A binder for this site on bacterial methylmalonyl-CoA epimerase has to cover a chemically mixed surface. Hydrophobic side chains lie among histidines and glutamates on the target's strands, with lysines and arginines nearby, so burying the greasy parts also means accommodating charges. The starting design is a 69-residue minibinder that meets this surface with two helices.

Target sequence: MIDALDHIAIAVPNIDDAIQNWQRKTGAQVTHREHVAAQGVYVAFLALADFRIELIAPDSDSSSVAKFLEKRGPGLHHIAIKSQNGQELLDELANKDTKLINSTLRPGAENTMVGFAHPSAFDGVLVEIVEHPGAKGE

Starting binder: SKKTKKEELEEYEEEAEELMKEGEEEAEEYLEENGEGEDNLEEAKDIIDDYEYMAGLILMEIQSWLQNN

Folding the sequences together gives this model.
């Protein structure tokens, strides 16, 4: 049910500085950038081997990412694992008494379907379940 | 049978509100069990802040979907 790591998300103070830093050090290339204005965040995905780095930066001091940075500093925000059968994975996690934020997949970025486990379920790490559109092989 | 964009947003907003309420309840329970000393008030604030970042992440997902659909 778990197919692979989809991304590791990292909170950073400045999206352009972080993109340049990761590209220079790892050779990772930006595959997607977005300003999610309603949430006050800049997002960049960088392709790295078989998974992605997601960089998340605030557009203002009122962003929830700005509050995260103030409290915790730059660093790990969440991880996402991908599954071709994300609802079955959520159901299996629930059967193992995993505390879920949502029990049913919902629409998310990149036209994915997403779910989240509460961080208490994974030693303080927020784990996202991602099902990509048309990701199933034949 | 499919949900509208407004319905999807409303469901995410309800989940975010439920997370914030859960955080407030957990912080209150922490203070009831441990008392309201300075270190404990700081911990209660940290509990609330953790739920705020969860709420922010789930809302980021729906808002990205809405602005691209």
């Amino acid at each position: 049910m778990i197919d692979a790591l989809d991304h590791i998300a990292i909170a950073v103070p400045n999206i352009d500085d972080a993109i340049q830093n990761w590209q220079r050090k790892t050779g990772a290339q930006v595959t997607h950038r977005e300003h999610v204005a309603a949430q006050g965040v800049y997002v960049a995905f960088l392709a790295l081997a078989d998974f992605r780095i997601e960089l998340i930066a605030p557009d203002s001091d009122s962003s929830s990412v700005a509050k995260f940075l103030e409290k915790r500093g730059p660093g790990l925000h969440h991880i996402a694992i991908k599954s071709q059968n994300g609802q079955e994975l959520l159901d299996e996690l629930a059967n193992k008494d995993t505390k879920l934020i949502n029990s049913t997949l919902r629409p998310g970025a990149e036209n994915t379907m997403v779910g989240f486990a509460h961080p208490s379920a994974f030693d303080g790490v927020l784990v996202e379940i991602v099902e990509h559109p048309g990701a199933k092989g034949e | 049978s499919k949900k509208t964009k407004k319905e999807e947003l409303e469901e995410y907003e309800e989940e975010a509100e439920e997370l914030m309420k859960e955080g407030e309840e957990e912080a209150e329970e922490y203070l009831e069990e441990n008392g309201e000393g300075e270190d404990n008030l700081e911990e209660a604030k940290d509990i609330i802040d953790d739920y705020e970042y969860m709420a922010g992440l789930i809302l980021m997902e729906i808002q990205s979907w809405l602005q691209n659909n």

All structures and binding outcomes here are computational estimates, and none has been measured. Each mutant is built on, and compared with, the best design so far. Changes are always in the binder, and target residues are labelled as such.

The mutant p.Glu61Gln is predicted to bind far worse than the start. Glu61, on helix 2, hydrogen-bonds to the backbone of target Ala109 and rests against target Val114 and Phe116, near the like charge of target Glu128. An amide could plausibly keep those contacts and ease the repulsion, yet no reliable bound model emerges. The contacts don't explain this.

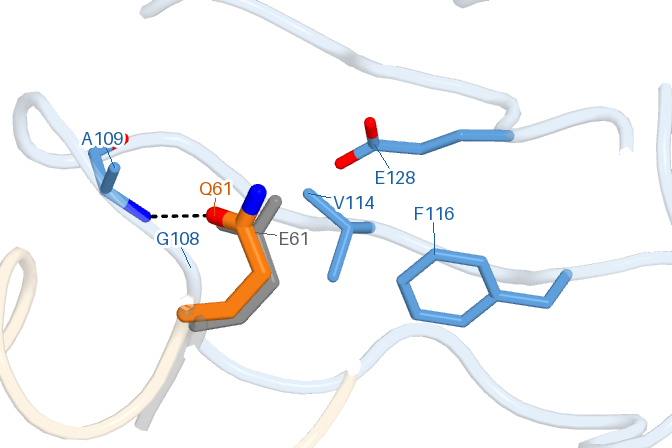
p.Glu61Gln with target Ala109, Val114, Phe116 and Glu128 (old side chain gray, new orange, target blue). Each close-up shows one of several predicted models, with close polar atoms joined by dashes; some don't hold up in repeat predictions, and the text doesn't count them.

With p.Leu19Val, predicted binding is also far worse. Leu19, on helix 1, leans on target Ile101. Valine is shorter and less suited to a helix, either of which could matter, but the mutant's placement is too uncertain to tell.

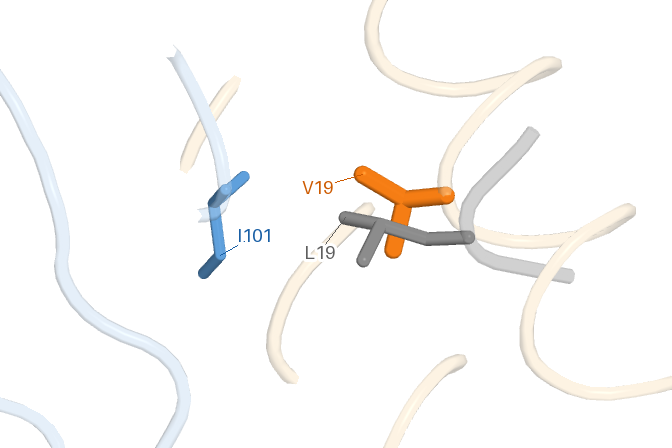
p.Leu19Val beside target Ile101.

Next, p.Leu59Phe leaves predicted binding about the same. Both side chains lie against target Gln39, while the binder's Met60 trades target Val36 and Gln39 for Ile56. The ring seems to fit without adding anything, and Leu59 stays.

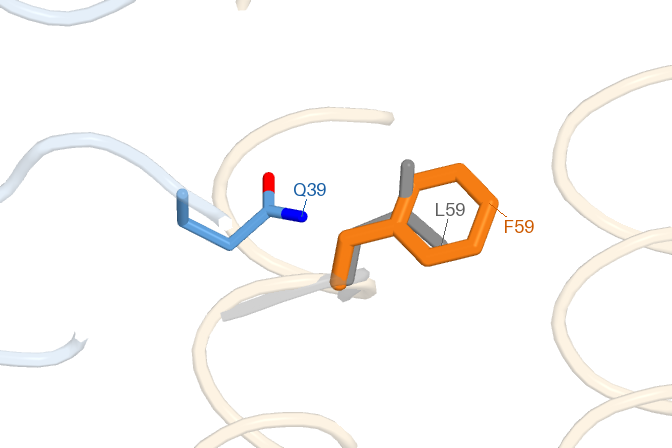
p.Leu59Phe beside target Gln39.

The pair p.Met60Lys/p.Trp65Tyr is predicted to bind worse. Lys60 keeps methionine's contacts with target Val36, Gln39 and Val41 and adds a salt bridge to target Glu54. Tyr65, like tryptophan, covers target Pro107 and Gly108. Placing a charge among valines may cost more than the bridge repays, or the smaller ring may cover less surface; the two effects cannot be separated.

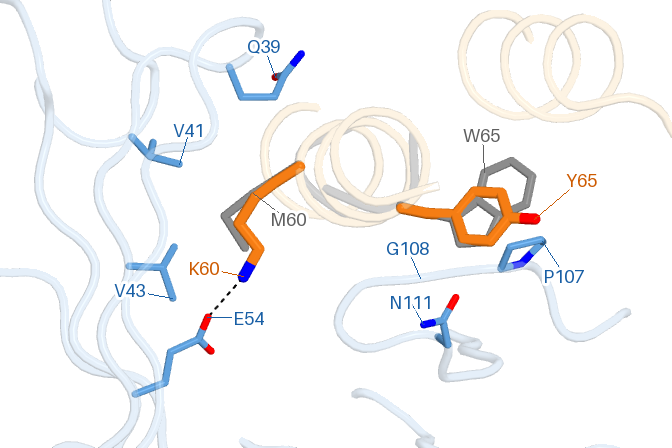
p.Met60Lys/p.Trp65Tyr with target Gln39, Val41, Glu54, Pro107 and Gly108.

For p.Glu61Tyr/p.Trp65Leu, the prediction is far worse binding. One change puts a bulky ring where glutamate meets the backbone of target Ala109, and the other removes the indole from target Pro107 and Gly108. Either could be disruptive, and there is no trustworthy complex to inspect.

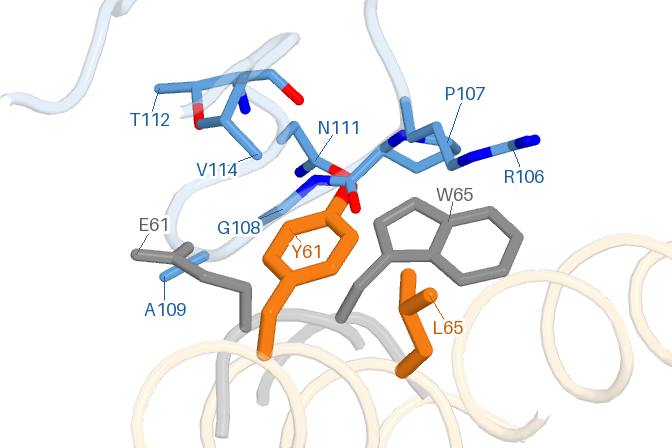
p.Glu61Tyr/p.Trp65Leu laid onto the earlier pose, with target Pro107, Gly108, Ala109 and Val114.

On its own, p.Glu61Phe is predicted to bind far worse, again without a dependable pose. Target Val114 and Phe116 might seem to invite a ring, but phenylalanine cannot replace the side-chain hydrogen bond to target Ala109 and may be too wide for the space.

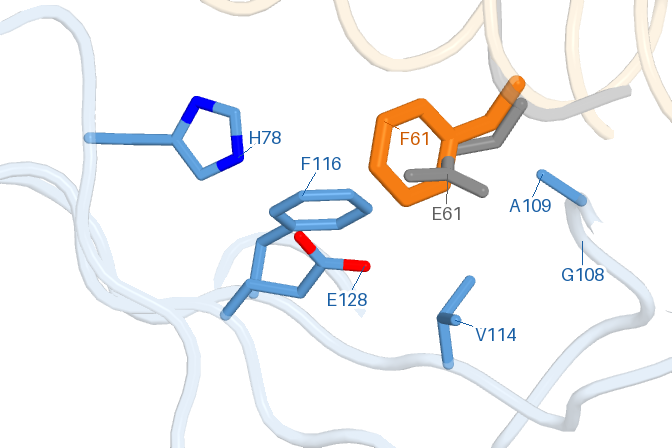
p.Glu61Phe laid onto the earlier pose, with target Ala109, Val114, Phe116 and Glu128.

The change p.Glu14Lys is predicted to bind better and becomes the best design so far. Neither side chain touches the target consistently, so contacts offer no explanation. Helix 1 is crowded with glutamates, and a lysine might steady it by pairing with those a turn away.

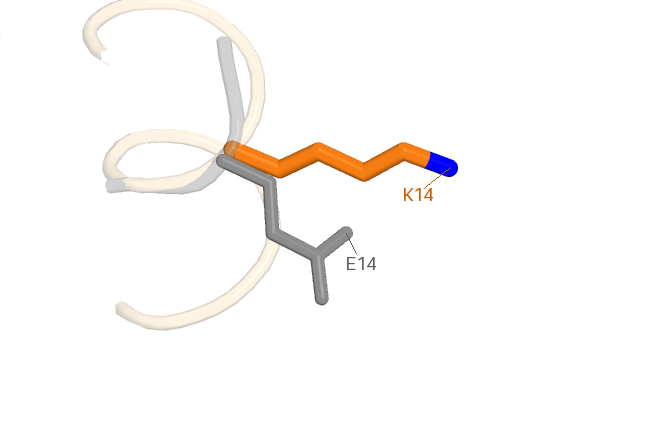
p.Glu14Lys, with no target residue close enough to draw.

On that background, p.Ile58Tyr/p.Asn69Leu is predicted to bind far worse. Ile58 sits against target Phe116, and the terminal Asn69 hydrogen-bonds to target Asn111. Tyrosine may overfill the first spot, and leucine has no polar side chain for the second. With the docking unresolved, neither can be singled out.

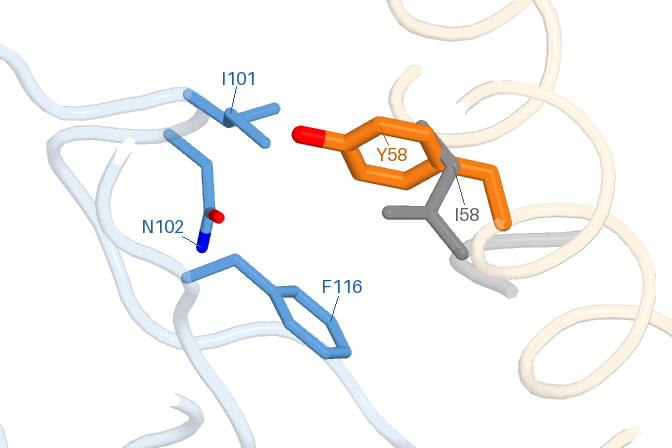
p.Ile58Tyr laid onto the earlier pose, with target Ile101, Asn102 and Phe116.

The mutant p.Glu8Tyr/p.Glu15Asp is predicted to bind better, and both changes are carried forward. Glu8 touched target Pro107, whereas Tyr8 spreads across target Arg106 as well. Asp15 preserves the salt bridge to that arginine and now also touches target Ile101. Elsewhere, the binder's Lys3 no longer lies near target Arg106, and its Tyr51 loses target His118. Aromatic rings suit proline and arginine surfaces, so helix 1 may fit more snugly, though the credit belongs to the pair.

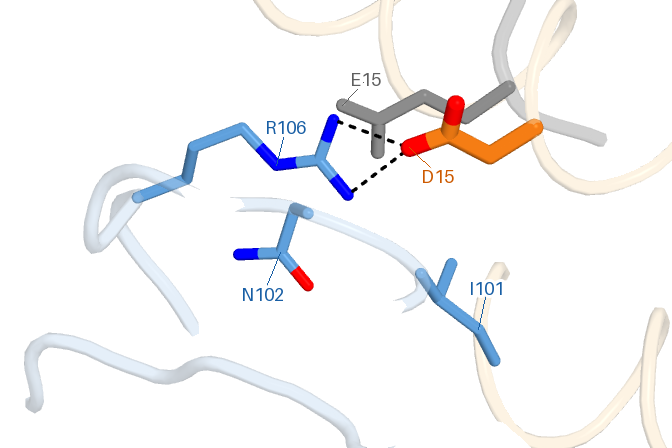
p.Glu15Asp with target Ile101, Asn102 and Arg106.

Predicted binding gets worse with p.Glu22Arg/p.Ile58Val. Glu22 had a salt bridge to target Lys99 and a hydrogen bond to target His118; arginine loses both and sets a positive charge beside the lysine. Val58 still reaches target Phe116 but loses isoleucine's contact with target Ile101. Both changes plausibly contribute.

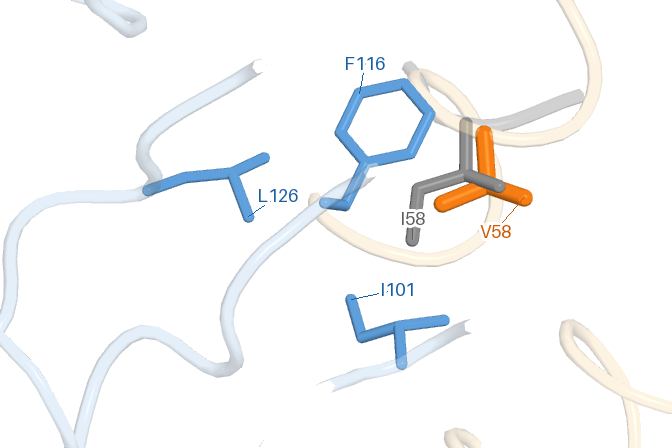
p.Ile58Val with target Ile101, Phe116 and Leu126.

Lengthening an acid with p.Asp50Glu makes no real difference to predicted binding. The salt bridge to target Arg72 survives, suggesting that this flexible partner accepts either length. The binder's Leu57 and Met60 lose target Leu126 and Ile56, respectively, at no evident cost. Asp50 is retained.

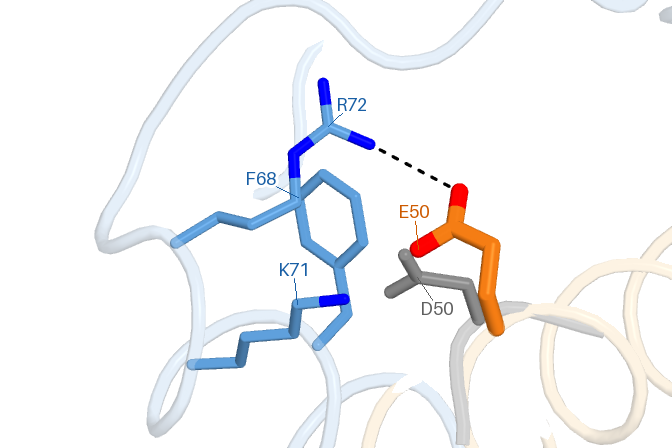
p.Asp50Glu with target Phe68, Lys71 and Arg72.

The combination p.Tyr53Glu/p.Leu57Phe is predicted to bind better and takes over as the best design so far. Glu53 keeps tyrosine's contacts with target Phe68 and His77, including the hydrogen bond to the histidine, and touches target Ser64 in place of Val65. One helical turn along, Phe57 retains target His77 and His78, gives up Leu126, and reaches Ile56 and Phe116. Meanwhile the binder's Tyr51 regains target His118, and its Glu11 loses a salt bridge to target Arg106. A larger ring may fill the space over the strands while a slimmer neighbor preserves the polar link, but neither change was tried alone.

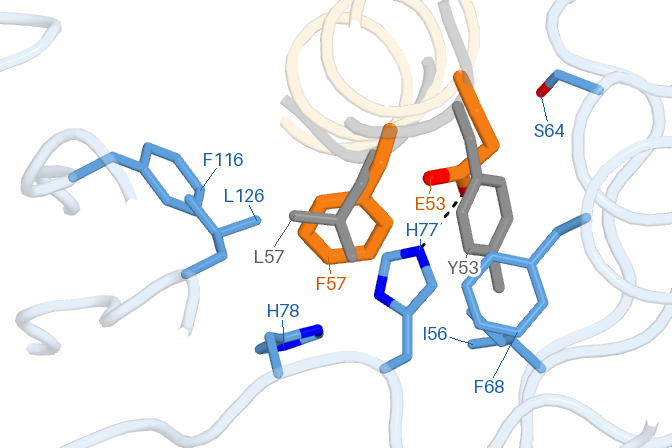
p.Tyr53Glu/p.Leu57Phe with target Ile56, Ser64, Phe68, His77, His78 and Phe116.

From there, p.Glu53Met/p.Ser64Asp is predicted to bind worse. Met53 lies against target Lys67 and Phe68 and loses the hydrogen bond to target His77 that both tyrosine and glutamate made. The binder's Ser64 had hydrogen-bonded to target Glu34; aspartate instead confronts it with a like charge, although it adds contact with target Val36. A new salt bridge from binder Asp49 to target Lys67 apparently fails to compensate.

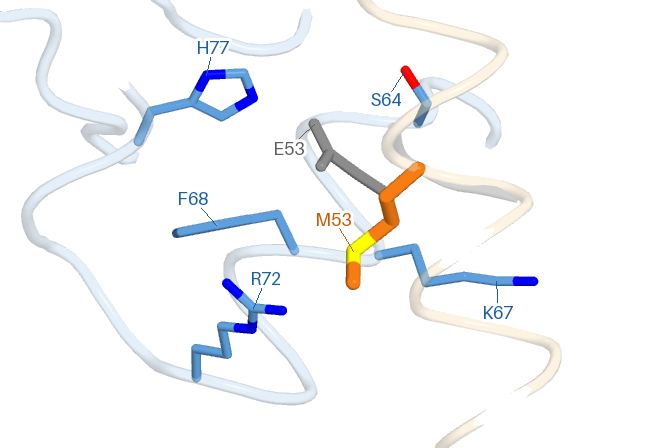
p.Glu53Met with target Ser64, Lys67, Phe68 and His77.

With p.Glu32Lys/p.Glu61Gln, predicted binding is essentially unchanged, and neither change is kept. Position 32, on helix 1, has no lasting target contact either way. Gln61 keeps the hydrogen bond to the backbone of target Ala109 and the contact with target Phe116, adds target Val114, and removes the like charge near target Glu128. This is a sharp contrast with the same change in the starting design.

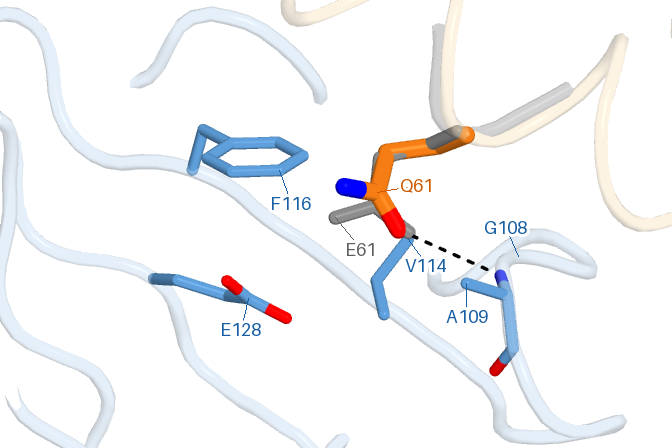
p.Glu61Gln, from the Lys32 mutant, with target Ala109, Val114, Phe116 and Glu128.

Similarly, p.Glu28Lys/p.Glu61Gln is predicted to bind about as well as the best design so far. Position 28 stays clear of the target, and Gln61 makes the same contacts as before. Swapping glutamate for lysine on helix 1 is evidently no general recipe for repeating the predicted gain at position 14.

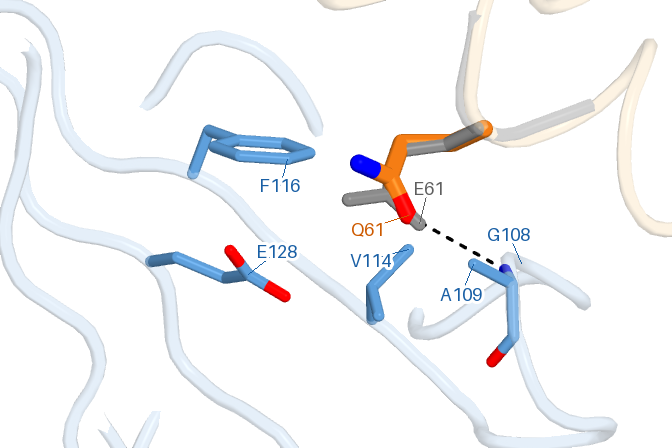
p.Glu61Gln, from the Lys28 mutant, with target Ala109, Val114, Phe116 and Glu128.

The mutant p.Glu61Lys/p.Gln67Leu is predicted to bind worse. Lys61 forms salt bridges with target Glu54 and Glu128 and stays against target Phe116, but drops the hydrogen bond to target Ala109. Gln67 had hydrogen-bonded to target Glu34 and the backbone of target His35, which leucine only grazes. The lost hydrogen bonds, and the cost of stripping water from the new charge partners, may outweigh the bridges.

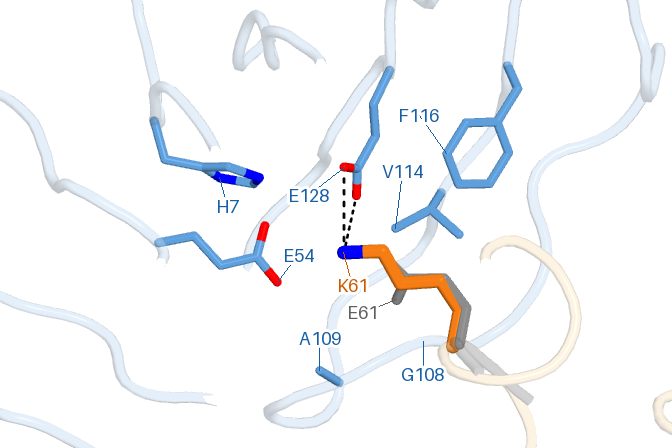
p.Glu61Lys with target Glu54, Ala109, Phe116 and Glu128.

For p.Glu61Gln/p.Gln63His, predicted binding holds level, so the pair is not adopted. Gln61 again engages target Ala109 and Phe116. His63 lies against target Ala38 and Gln39 just as glutamine did, suggesting some freedom in the choice of polar side chain there.

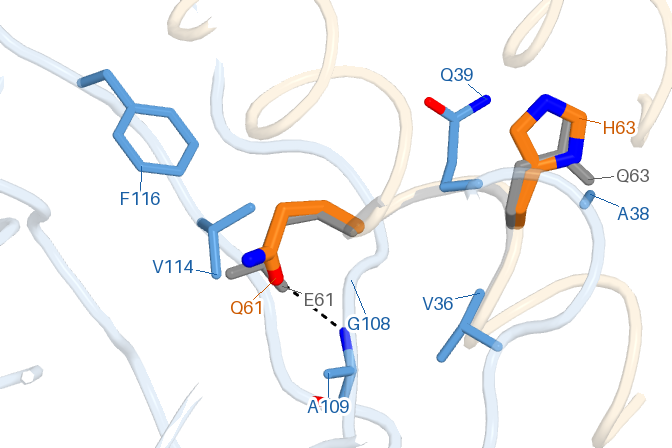
p.Glu61Gln/p.Gln63His with target Ala38, Gln39, Ala109 and Phe116.

Made alone on this background, p.Glu61Gln is predicted to bind about the same, and Glu61 stays. Glutamine preserves the hydrogen bond to target Ala109 and touches target Val114 and Phe116, so it needs no accompanying change to be tolerated. Removing the charge near target Glu128 brings no clear benefit. Perhaps the starting interface was more easily unsettled, though the contacts don't establish why the backgrounds differ.

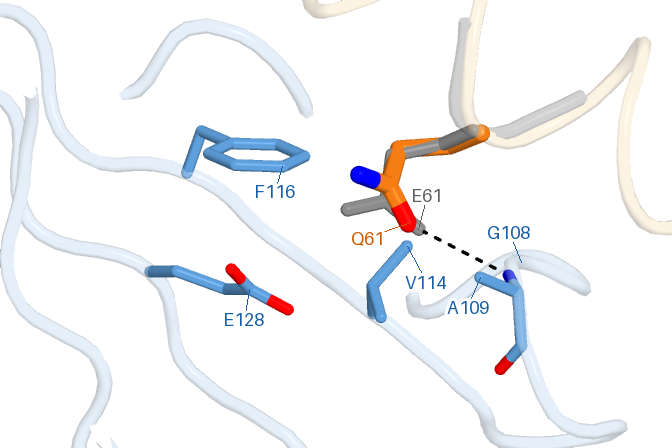
p.Glu61Gln alone, with target Ala109, Val114, Phe116 and Glu128.

With p.Asp15Glu/p.Phe57Val, the binder is predicted to bind worse. Glu15 keeps the salt bridge to target Arg106 but loses target Ile101, which the binder's Met54 and Ile58 now touch. Val57 contacts target His77, His78, Phe116 and Leu126 but cannot reach target Ile56. An underfilled space is a reasonable inference, although this mutant alters both previously improved regions at once.

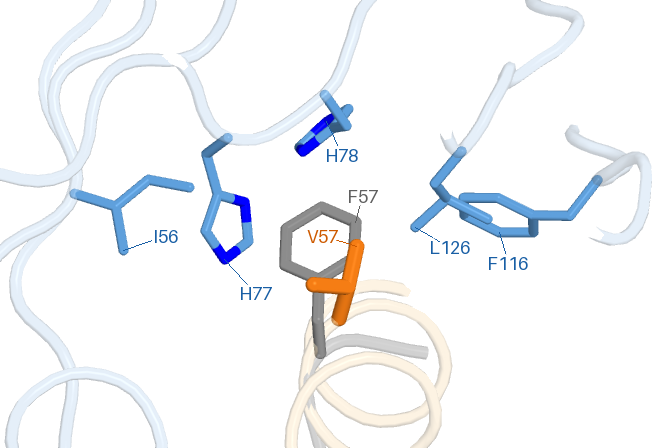
p.Phe57Val with target Ile56, His77, His78, Phe116 and Leu126.

The best design overall is p.Glu8Tyr/p.Glu14Lys/p.Glu15Asp/p.Tyr53Glu/p.Leu57Phe. It is predicted to bind far better than the start, with a confidently modelled interface.

Final binder: SKKTKKEYLEEYEKDAEELMKEGEEEAEEYLEENGEGEDNLEEAKDIIDDYEEMAGFILMEIQSWLQNN

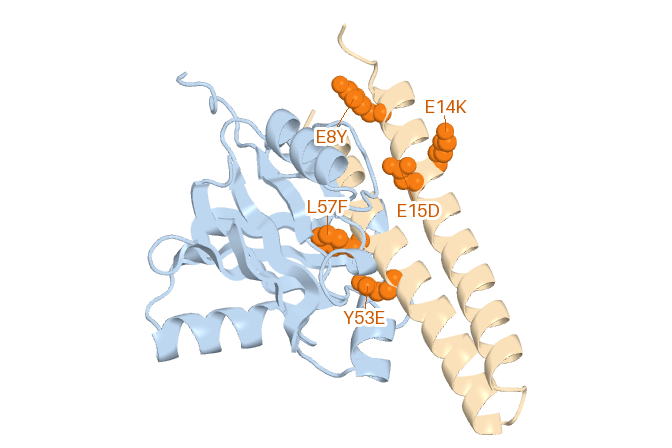
The final complex, with the target pale blue, the binder pale orange and side chains that differ from the start as orange spheres.

For this target, the predictions favor a hydrophobic face on helix 2: Phe57 over target Ile56, His77, His78 and Phe116, Ile58 against target Phe116, and Met60 among target Val36, Val41 and Val43. The binder's Met54 covers target Pro119 and Leu126, and its Trp65 covers target Pro107 and Gly108. On helix 1, they favor Tyr8 together with Asp15 around target Arg106, Leu19 against target Ile101, an acid at 22 facing target Lys99, and Lys14 away from the interface.

The favored designs also keep specific polar links: position 53 to target His77, an acid of either length at 50 to target Arg72, and Ser64 and Gln67 to target Glu34. Position 61 suits a side chain that can hydrogen-bond to the backbone of target Ala109, either glutamate or, in the improved background, glutamine. Positions 59 and 63 appear more forgiving.

The predictions disfavor aromatic rings at 61 and valine at 19. With less certainty, since these changes came in pairs, they also disfavor shrinking 57, 58 or 65, enlarging 58, placing like charges beside target Lys99 or Glu34, and reaching for target Glu54 with a lysine at 60 or 61.